Client: The target is a DUF2584 family protein from Bacillota.

Target sequence: MGMIIEFNWFMVVANENKILEEQENLFYTIKSEKRIYPIGFQIPLIVKEQGCIGMIKVLKTVINEKETRIYFNKTESFDMKSAVATHYYERYLDFKKREKEINP

Starting nanobody: DVQLVESGGGLVQAGGSLGLSCAASGTIARNRKYGWYRQAPGKQREMVATSNLFGNTKYADSAKGRFTISRDNAKNTVYLQMNSLKPEDTAVYYCNYAIYTEKGEPEDYWGQGTQVTVSS

Here is the predicted structure of the unmutated complex.
């Protein structure tokens, strides 16, 4: 019996107000499931149905029975209409499409 | 309770510059989004500039390249620097904070506004 583990290449939030700041340049968000993120790499920060707003680096996670709290630094900010933001958002959409095909 | 006090409004000649400040008093949650809005007589209030928690900024098309939003976290103050002012920028300017709980429930706070008048 193993634990189900999702490797997340994107930090995805329903809206920007899910991103909270505990202290200067120490942001966090809360997820209702266990999540695994690559530490030491820059990953895109995605706002669902809106776009990519920047890049982050995950520092740590704090997991309890009901939720995961993920702490991160901002490494870059994007205008959502910029070419770089559009590129990462398209990569995210492609990832979601393949994920659906594997796990219908 | 949060109270917002705008300052820096006044009369300025076209082409001039003006800096607005919005000082927050009371307990301010760190999870806030802030912005500047304006309302000319007989018009609807419109967004001028906003900044999210991540530091991304948005500007109305009419403000791009002329206006800059910024903040000073130590003073709990947000600023709007307005350059190359035009008579059509004449309005009451309002600062806004939207404060969100960890569950994402919003609560908006507004100042009473400061008048900016740009003469030709």
């Amino acid at each position: 019996m193993g634990m189900i583990i999702e490797f997340n290449w994107f930090m995805v939030v329903a809206n920007e107000n899910k991103i909270l700041e505990e202290q200067e340049n120490l942001f966090y968000t809360i997820k209702s499931e266990k999540r695994i993120y690559p530490i030491g790499f820059q990953i895109p920060l995605i706002v669902k149905e809106q776009g990519c707003i920047g890049m982050i680096k995950v520092l740590k996670t704090v997991i309890n029975e009901k939720e995961t709290r993920i702490y991160f630094n901002k490494t870059e900010s994007f205008d959502m209409k910029s070419a770089v933001a559009t590129h990462y958002y398209e990569r995210y959409l492609d990832f979601k499409k393949r994920e659906k095909e594997i796990n219908p | 309770d949060v109270q917002l006090v705008e300052s820096g409004g006044g009369l300025v000649q076209a082409g001039g510059s003006l800096g607005l400040s919005c000082a927050a008093s009371g307990t301010i949650a760190r999870n806030r989004k802030y912005g500047w809005y304006r309302q000319a007589p007989g018009k609807q209030r419109e967004m001028v500039a906003t900044s999210n928690l991540f530091g991304n900024t948005k500007y109305a098309d009419s403000a791009k390249g002329r206006f800059t939003i910024s903040r000073d976290n130590a003073k709990n103050t947000v600023y709007l620097q307005m350059n190359s002012l035009k008579p059509e920028d004449t309005a009451v300017y309002y600062c806004n904070y939207a404060i969100y709980t960890e569950k994402g429930e919003p609560e908006d706070y507004w100042g009473q506004g400061t008048q900016v008048t740009v003469s030709s």

Consultant: All the structures and binding outcomes here are computed predictions, not measurements.

Client: Numbering sequentially along each chain, the first mutant is Asn31Ser in the binder's CDR1. Does it attach better?

Consultant: The starting design has no reliable pose, so Asn31 has no contacts to go by. The mutant is predicted to attach less well. Its placement is also uncertain, which leaves the drop unexplained.

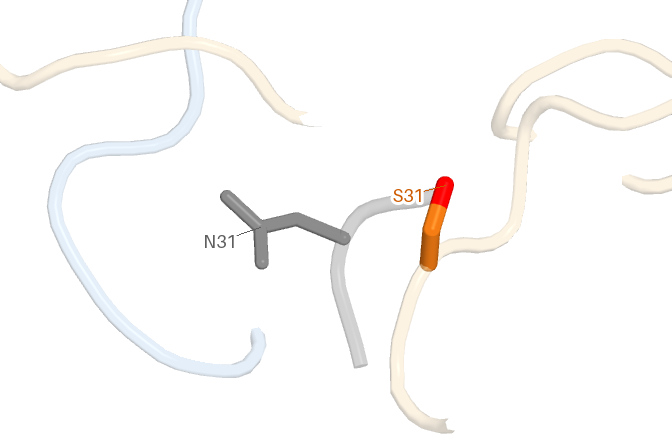
Asn31Ser, with the old binder laid onto the new pose and the old side chain gray, the new one orange; target residues, blue in these close-ups, are too distant to appear. Throughout, dashed lines are the polar contacts of just the one model drawn; the text counts only contacts that most of the models share.

Client: Should Asn31Ala, at that same unplaced position, go into affinity maturation?

Consultant: No, it seems to undermine predicted binding. Alanine removes the amide's hydrogen-bonding groups, but without a settled pose I can't name a lost partner.

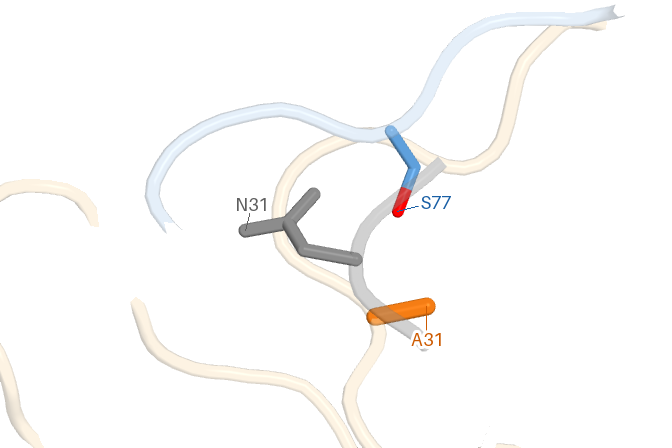
Asn31Ala near target Ser77, with the old binder laid onto the new pose.

Client: I'm thinking about Glu102Trp in CDR3, where the glutamate has no assignable partner. Worth it?

Consultant: Probably not; binding is predicted to fall. Trading a charge for a large aromatic ring leaves the pose unresolved.

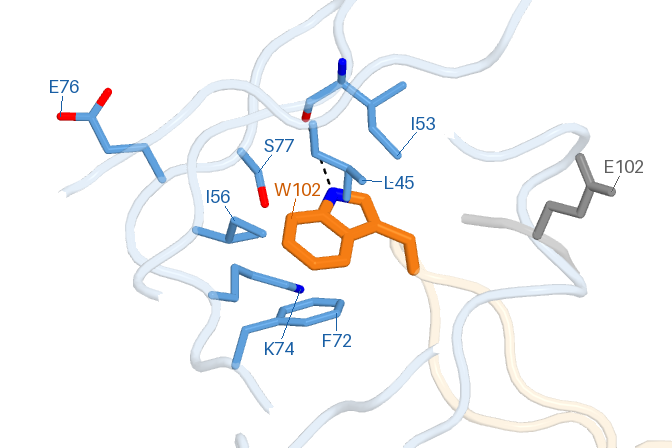
Glu102Trp near target Leu45, Ile53, Ile56 and Phe72, with the old binder laid onto the new pose.

Client: Take Gly55Val in CDR2 with Tyr100Arg and Gly104His in CDR3, all without known contacts. Stronger or weaker?

Consultant: Weaker, by prediction, and still without a dependable pose. Replacing two glycines could restrict the loops, but no single mutation can be blamed.

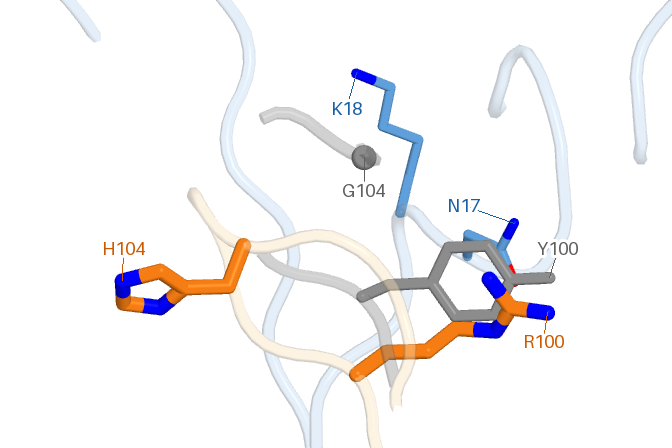
Tyr100Arg and Gly104His near target Asn17 and Lys18.

Client: What would you anticipate from Phe54Tyr, Glu102Ser and Gly104Ala together, again with no established contacts?

Consultant: A decline in predicted binding. This mutant can't be placed reliably either, so the cause stays open and we keep the starting design.

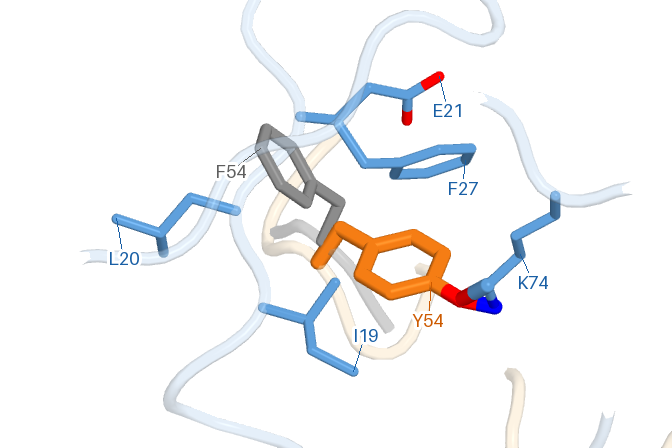
Phe54Tyr near target Ile19, Leu20, Glu21, Phe27 and Lys74, with the old binder laid onto the new pose.

Client: How does Glu105Gly stack up against the start? That CDR3 glutamate has no defined partner either.

Consultant: Ahead of it in predicted binding, making this the best design so far. A credible pose emerges, although Gly105 itself makes no consistent contact with the target. The effect is probably indirect: glycine may free the loop, or losing a negative charge may ease the approach to a surface bearing several glutamates.

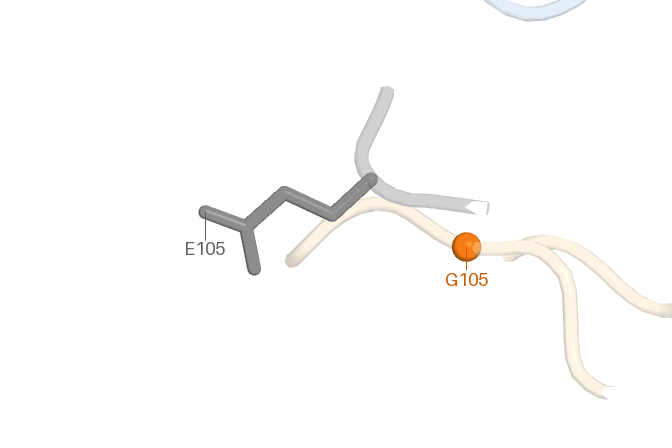
Glu105Gly, with no target residue near enough to draw.

Client: With Gly105 in place, binder Asn31 rests against target Leu20 and hydrogen-bonds to the backbone of target Glu21. Does Asn31Ser improve attachment now?

Consultant: No, it is predicted to attach far less well, and the pose becomes unreliable. The shorter serine may be a poorer fit against this edge of the target.

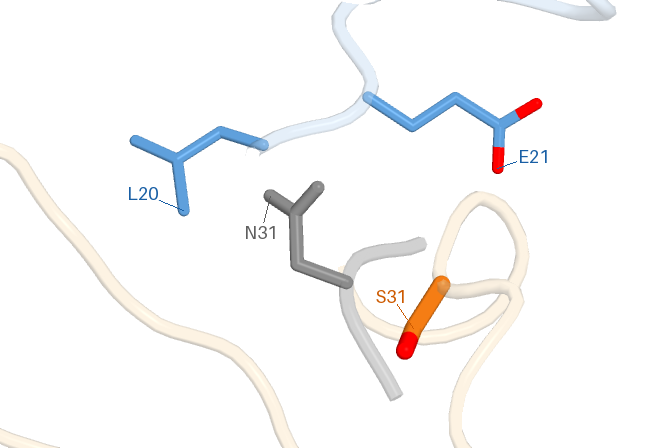
Asn31Ser beside target Leu20 and Glu21.

Client: Should Asn56Thr go into maturation? This CDR2 asparagine touches target Ile53 and hydrogen-bonds to the backbone of target Ile53 and Phe78.

Consultant: It's optional; predicted binding seems unaffected. Thr56 instead contacts and hydrogen-bonds to target Glu16, while binder Lys33 loses its salt bridge to that glutamate. The gains and losses may roughly cancel. Asn56 stays for now.

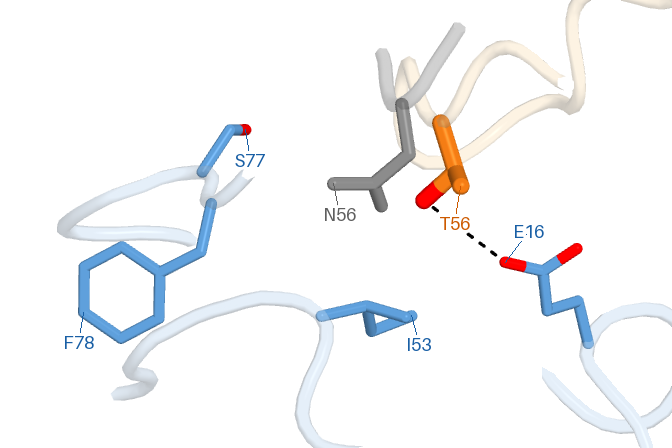
Asn56Thr among target Glu16, Ile53, Ser77 and Phe78.

Client: Is Phe54Pro worth it? Binder Phe54 nestles against target Phe27, Leu45, Ile53, Ile56 and Lys74, and its backbone hydrogen-bonds to Lys74.

Consultant: Probably not; binding is predicted to fall sharply, and no trustworthy pose remains. Proline is probably too small to fill that largely hydrophobic pocket. It also constrains the backbone and has no amide hydrogen to donate.

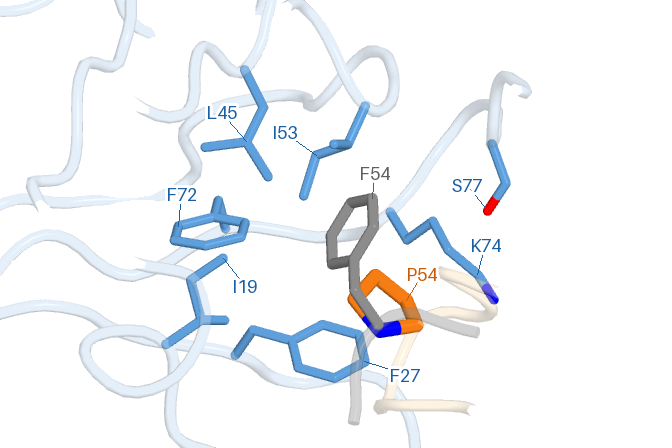
Phe54Pro laid onto the earlier pose, among target Phe27, Leu45, Ile53 and Lys74.

Client: Binder Lys33, in CDR1, forms a salt bridge with target Glu16. Is Lys33Asn stronger or weaker?

Consultant: Weaker, as modelled, with an uncertain pose. Losing a positive charge near an acidic residue could matter. Yet Asn56Thr gives up the same bridge at no net cost, so the bridge alone may not explain this.

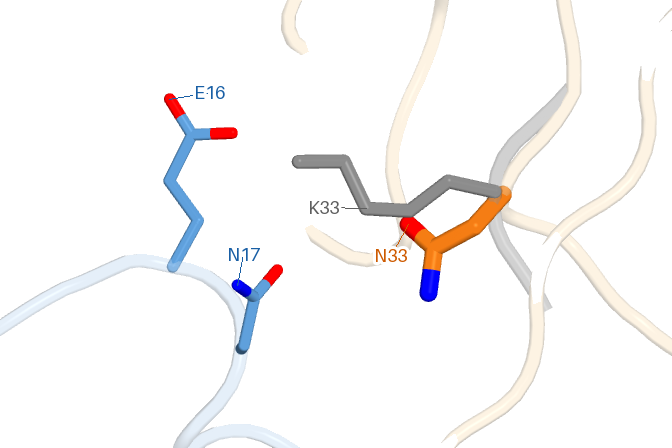
Lys33Asn laid onto the earlier pose, near target Glu16 and Asn17.

Client: Binder Asn52 touches target Glu16 and hydrogen-bonds to it. What would you anticipate from Asn52Gln?

Consultant: Essentially no change in predicted binding. The longer Gln52 still touches Glu16 but loses the hydrogen bond. The Lys33 bridge goes too, as does binder Leu53's contact with target Leu20, while binder Phe54 gains target Ile19. That extra packing may offset the losses. We keep Asn52.

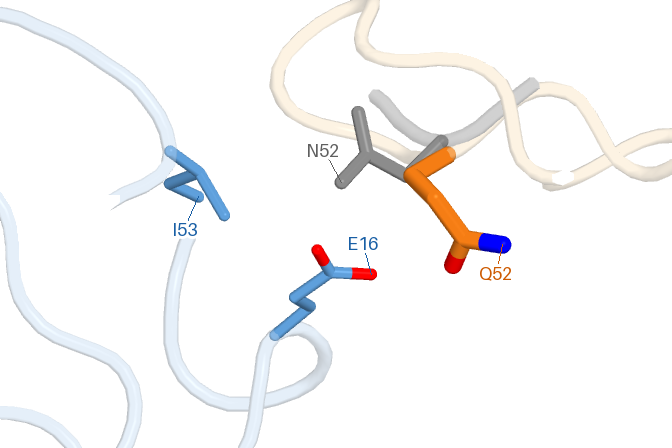
Asn52Gln near target Glu16 and Ile53.

Client: Binder Tyr100 lies against target Asn17 and hydrogen-bonds to it. How does Tyr100Phe compare with the best design so far?

Consultant: Roughly level in predicted binding. Phe100 keeps the packing and loses the hydrogen bond, suggesting that the hydroxyl adds little. Tyr100 stays.

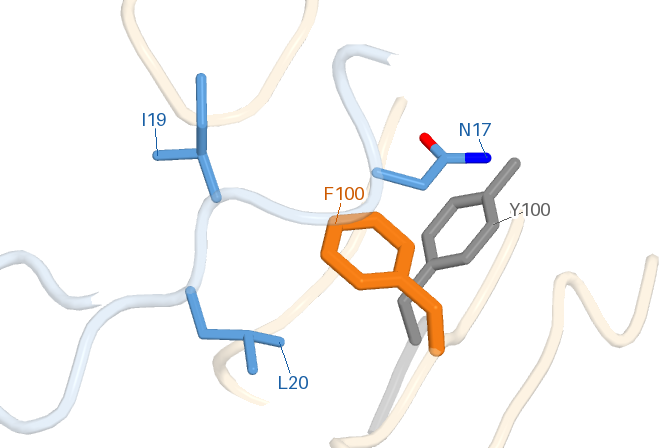
Tyr100Phe near target Asn17, Ile19 and Leu20.

Client: Now combine Asn31Ser, Lys33Gly and Leu53Val. Binder Asn31 meets target Leu20 and Glu21, Lys33 pairs with Glu16, and Leu53 leans on Leu20. Does this attach better?

Consultant: No, it is predicted to attach less well and has no dependable pose. Substitutions at binder positions 31 and 33 each hurt on their own, so they are plausible causes. This mutant can't tell us what the valine does.

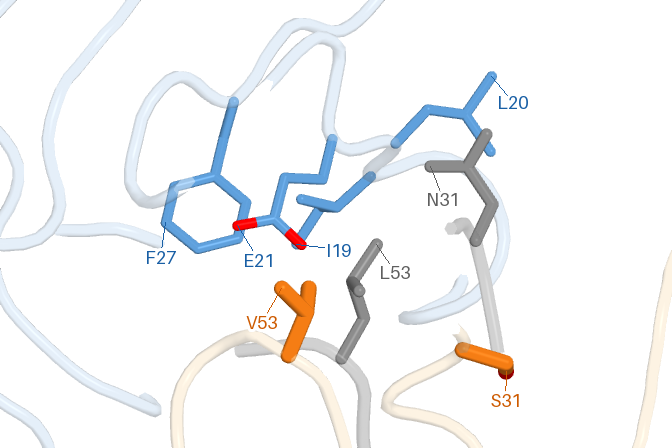
Leu53Val and Asn31Ser laid onto the earlier pose, near target Ile19, Leu20, Glu21 and Phe27.

Client: Should Leu53Ala, Phe54Trp and Tyr100Phe go into maturation together? The old residues contact target Leu20, the hydrophobic pocket and Asn17, respectively.

Consultant: No, the set seems to undermine predicted binding. Ala53 only grazes target Ile19, Glu21 and Phe27. Trp54 stays in the pocket, gaining Ile19 but losing Phe27, and Phe100 keeps only its packing on Asn17.

Elsewhere, binder Asn56 trades its bonds to the target backbone for Glu16, the Lys33 bridge breaks, and binder Arg71 pairs with target Glu21. Since Tyr100Phe alone is neutral, I suspect the reshaped CDR2, though I can't separate its two mutations.

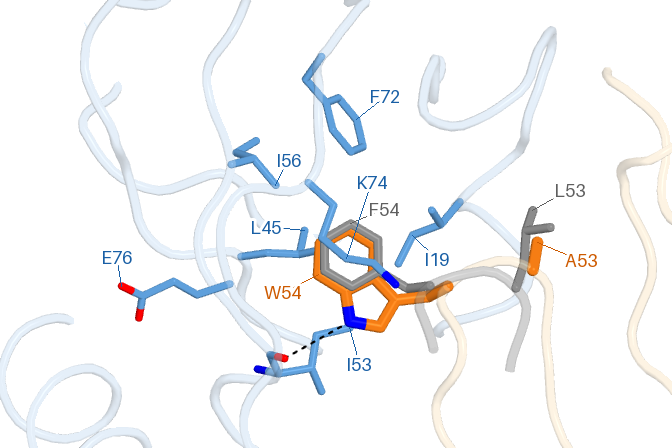
Phe54Trp and Leu53Ala near target Ile19, Leu45, Ile53, Ile56, Phe72 and Lys74.

Client: What about Leu53Val alone, replacing the leucine that sits on target Leu20? Worth it?

Consultant: Probably, yes. A gain in binding is predicted, and it joins Gly105 in the best design so far. Val53 keeps the Leu20 contact, and neighboring Phe54 now also reaches target Ile19. A more compact hydrophobic side chain may let the ring settle better. A mutation can be useful even when a combination containing it loses ground.

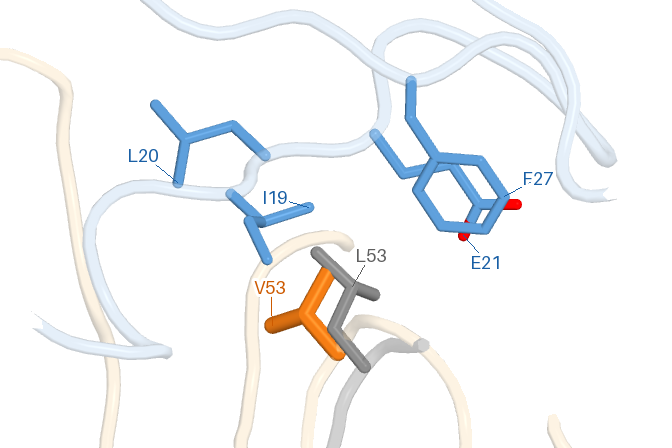
Leu53Val beside target Ile19, Leu20, Glu21 and Phe27.

Client: In this Val53 design, binder Asn31 still touches target Leu20 and bonds to the Glu21 backbone. Is Asn31Ser stronger or weaker here?

Consultant: Weaker, in the prediction, even though Ser31 keeps both interactions. Binder Val53 slides from target Leu20 to Ile19, and Phe54 loses Ile19. Asparagine may therefore help position the neighboring loop, beyond making its own contacts.

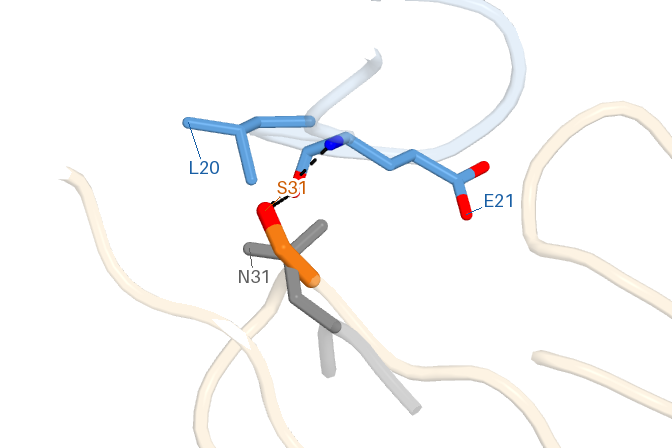
Asn31Ser in the Val53 design, beside target Leu20 and Glu21.

Client: Binder Gly55 just brushes target Lys74. What would you anticipate from Gly55Thr?

Consultant: A large decline in predicted binding. Thr55 presses against target Ile53 and the pose shifts. Binder Phe54 gains target Phe72, but Lys33 loses its bridge, Asn52 its packing on Glu16, and Val53 its contact with Leu20. Glycine probably allows a close fit or a backbone turn that a branched side chain disrupts.

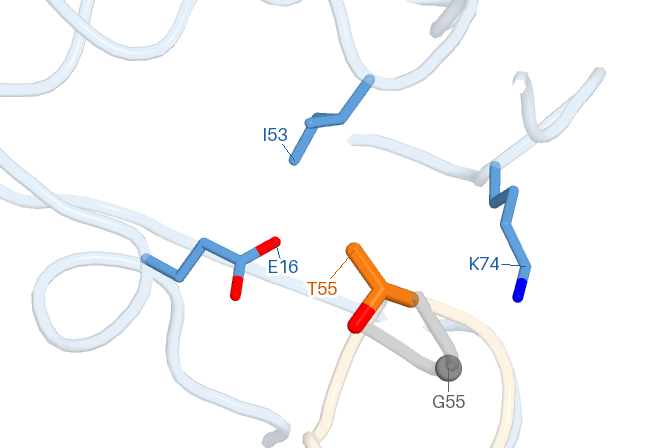
Gly55Thr near target Glu16, Ile53 and Lys74.

Client: How do Val53Leu, Gly55Asn and Tyr100Phe together stack up? Currently Val53 contacts target Leu20, Gly55 skims Lys74, and Tyr100 packs and bonds with Asn17.

Consultant: Behind the best design so far in predicted binding. Leu53 makes only glancing contact with target Ile19, Leu20 and Phe27. Asn55 adds nothing firm with Lys74, and Phe100 lacks the hydrogen bond. Undoing the helpful valine could account for the drop, so the cost of Asn55 is unclear.

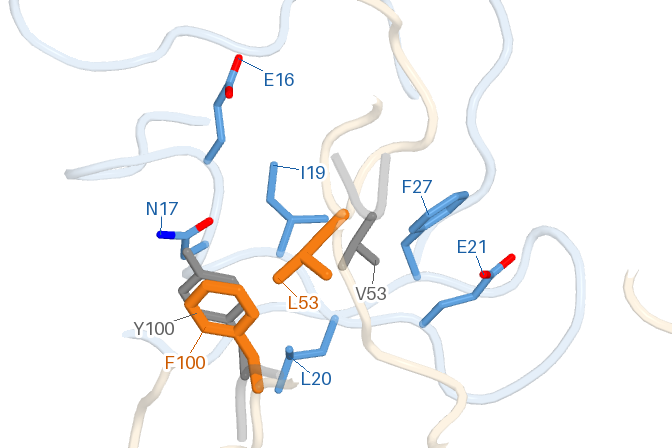
Val53Leu and Tyr100Phe near target Asn17, Ile19, Leu20 and Phe27.

Client: Consider Asn52Ser, Asn56Thr and Thr101Tyr. Binder Asn52 contacts and bonds to target Glu16, Asn56 touches Ile53 and bonds to the Phe78 backbone, and Thr101 scarcely reaches Leu20. Does this attach better?

Consultant: Yes, it is predicted to attach better, and all three are kept. Ser52 and Thr56 both touch and hydrogen-bond to target Glu16, while Tyr101 remains marginal at Leu20. Binder Arg30 gains a salt bridge with target Glu21, and Phe54 also packs against Glu16. Binder Lys33 and Lys58 lose their bridges to Glu16.

Two small hydroxyl side chains may suit that carboxylate well. But Asn56Thr alone was neutral in an earlier design, and the other two are never isolated, so the credit belongs to the set.

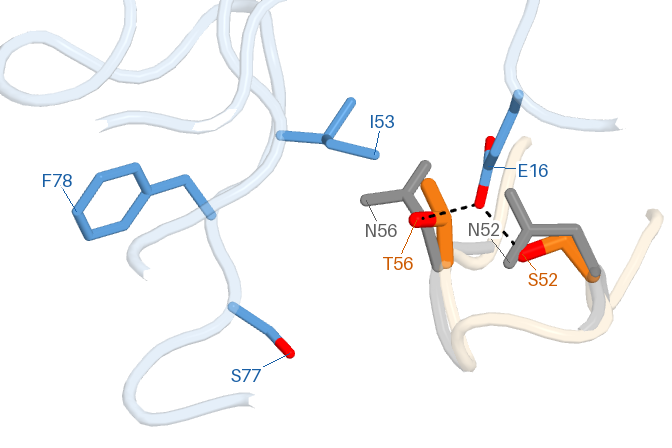
Asn56Thr and Asn52Ser near target Glu16, Ile53, Ser77 and Phe78.

Client: Which design comes out best overall?

Consultant: That last one, carrying Asn52Ser, Leu53Val, Asn56Thr, Thr101Tyr and Glu105Gly. Its predicted binding is far better than the start's, with moderate confidence in the modelled interface.

Final sequence: DVQLVESGGGLVQAGGSLGLSCAASGTIARNRKYGWYRQAPGKQREMVATSSVFGTTKYADSAKGRFTISRDNAKNTVYLQMNSLKPEDTAVYYCNYAIYYEKGGPEDYWGQGTQVTVSS

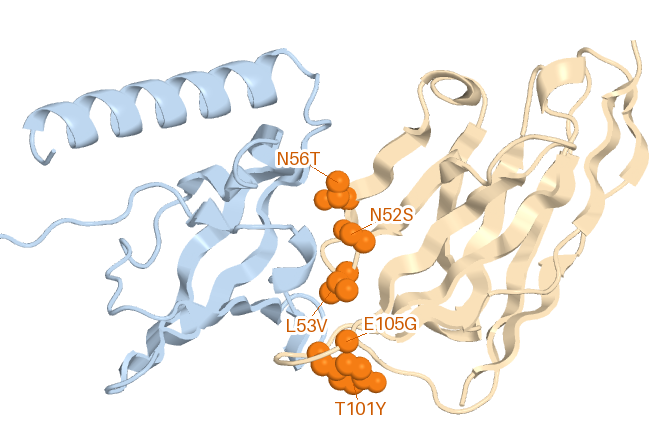
The final complex, with the target pale blue, the binder pale orange and side chains that differ from the start as orange spheres.

Client: So what does this target want from a binder?

Consultant: The predictions favor a hydrophobic anchor surrounded by polar contacts. Binder Phe54 is the anchor, sitting among target Ile19, Phe27, Leu45, Ile53, Ile56 and Phe72, with a backbone hydrogen bond to Lys74. They favor compact valine before it, against target Leu20, and glycine after it.

Around that core, binder Ser52 and Thr56 offer hydroxyls to target Glu16, Asn31 meets Leu20 and the Glu21 backbone, and Arg30 pairs with Glu21. Either tyrosine or phenylalanine serves at binder position 100, against target Asn17. Binder Glu102 contacts target Leu20, Tyr28 and Ile30, hydrogen-bonding to Tyr28 and pairing with Arg69. In the framework, Asp61 pairs with target Lys81, though binder Lys64 puts a like charge nearby, and neither position is tested.

The predictions also favor glycine over glutamate at binder position 105, away from any steady contact, and caution against replacing Lys33, even though its bridge is gone in the final design. Above all, they disfavor proline at binder position 54, threonine at 55 and shortening Asn31.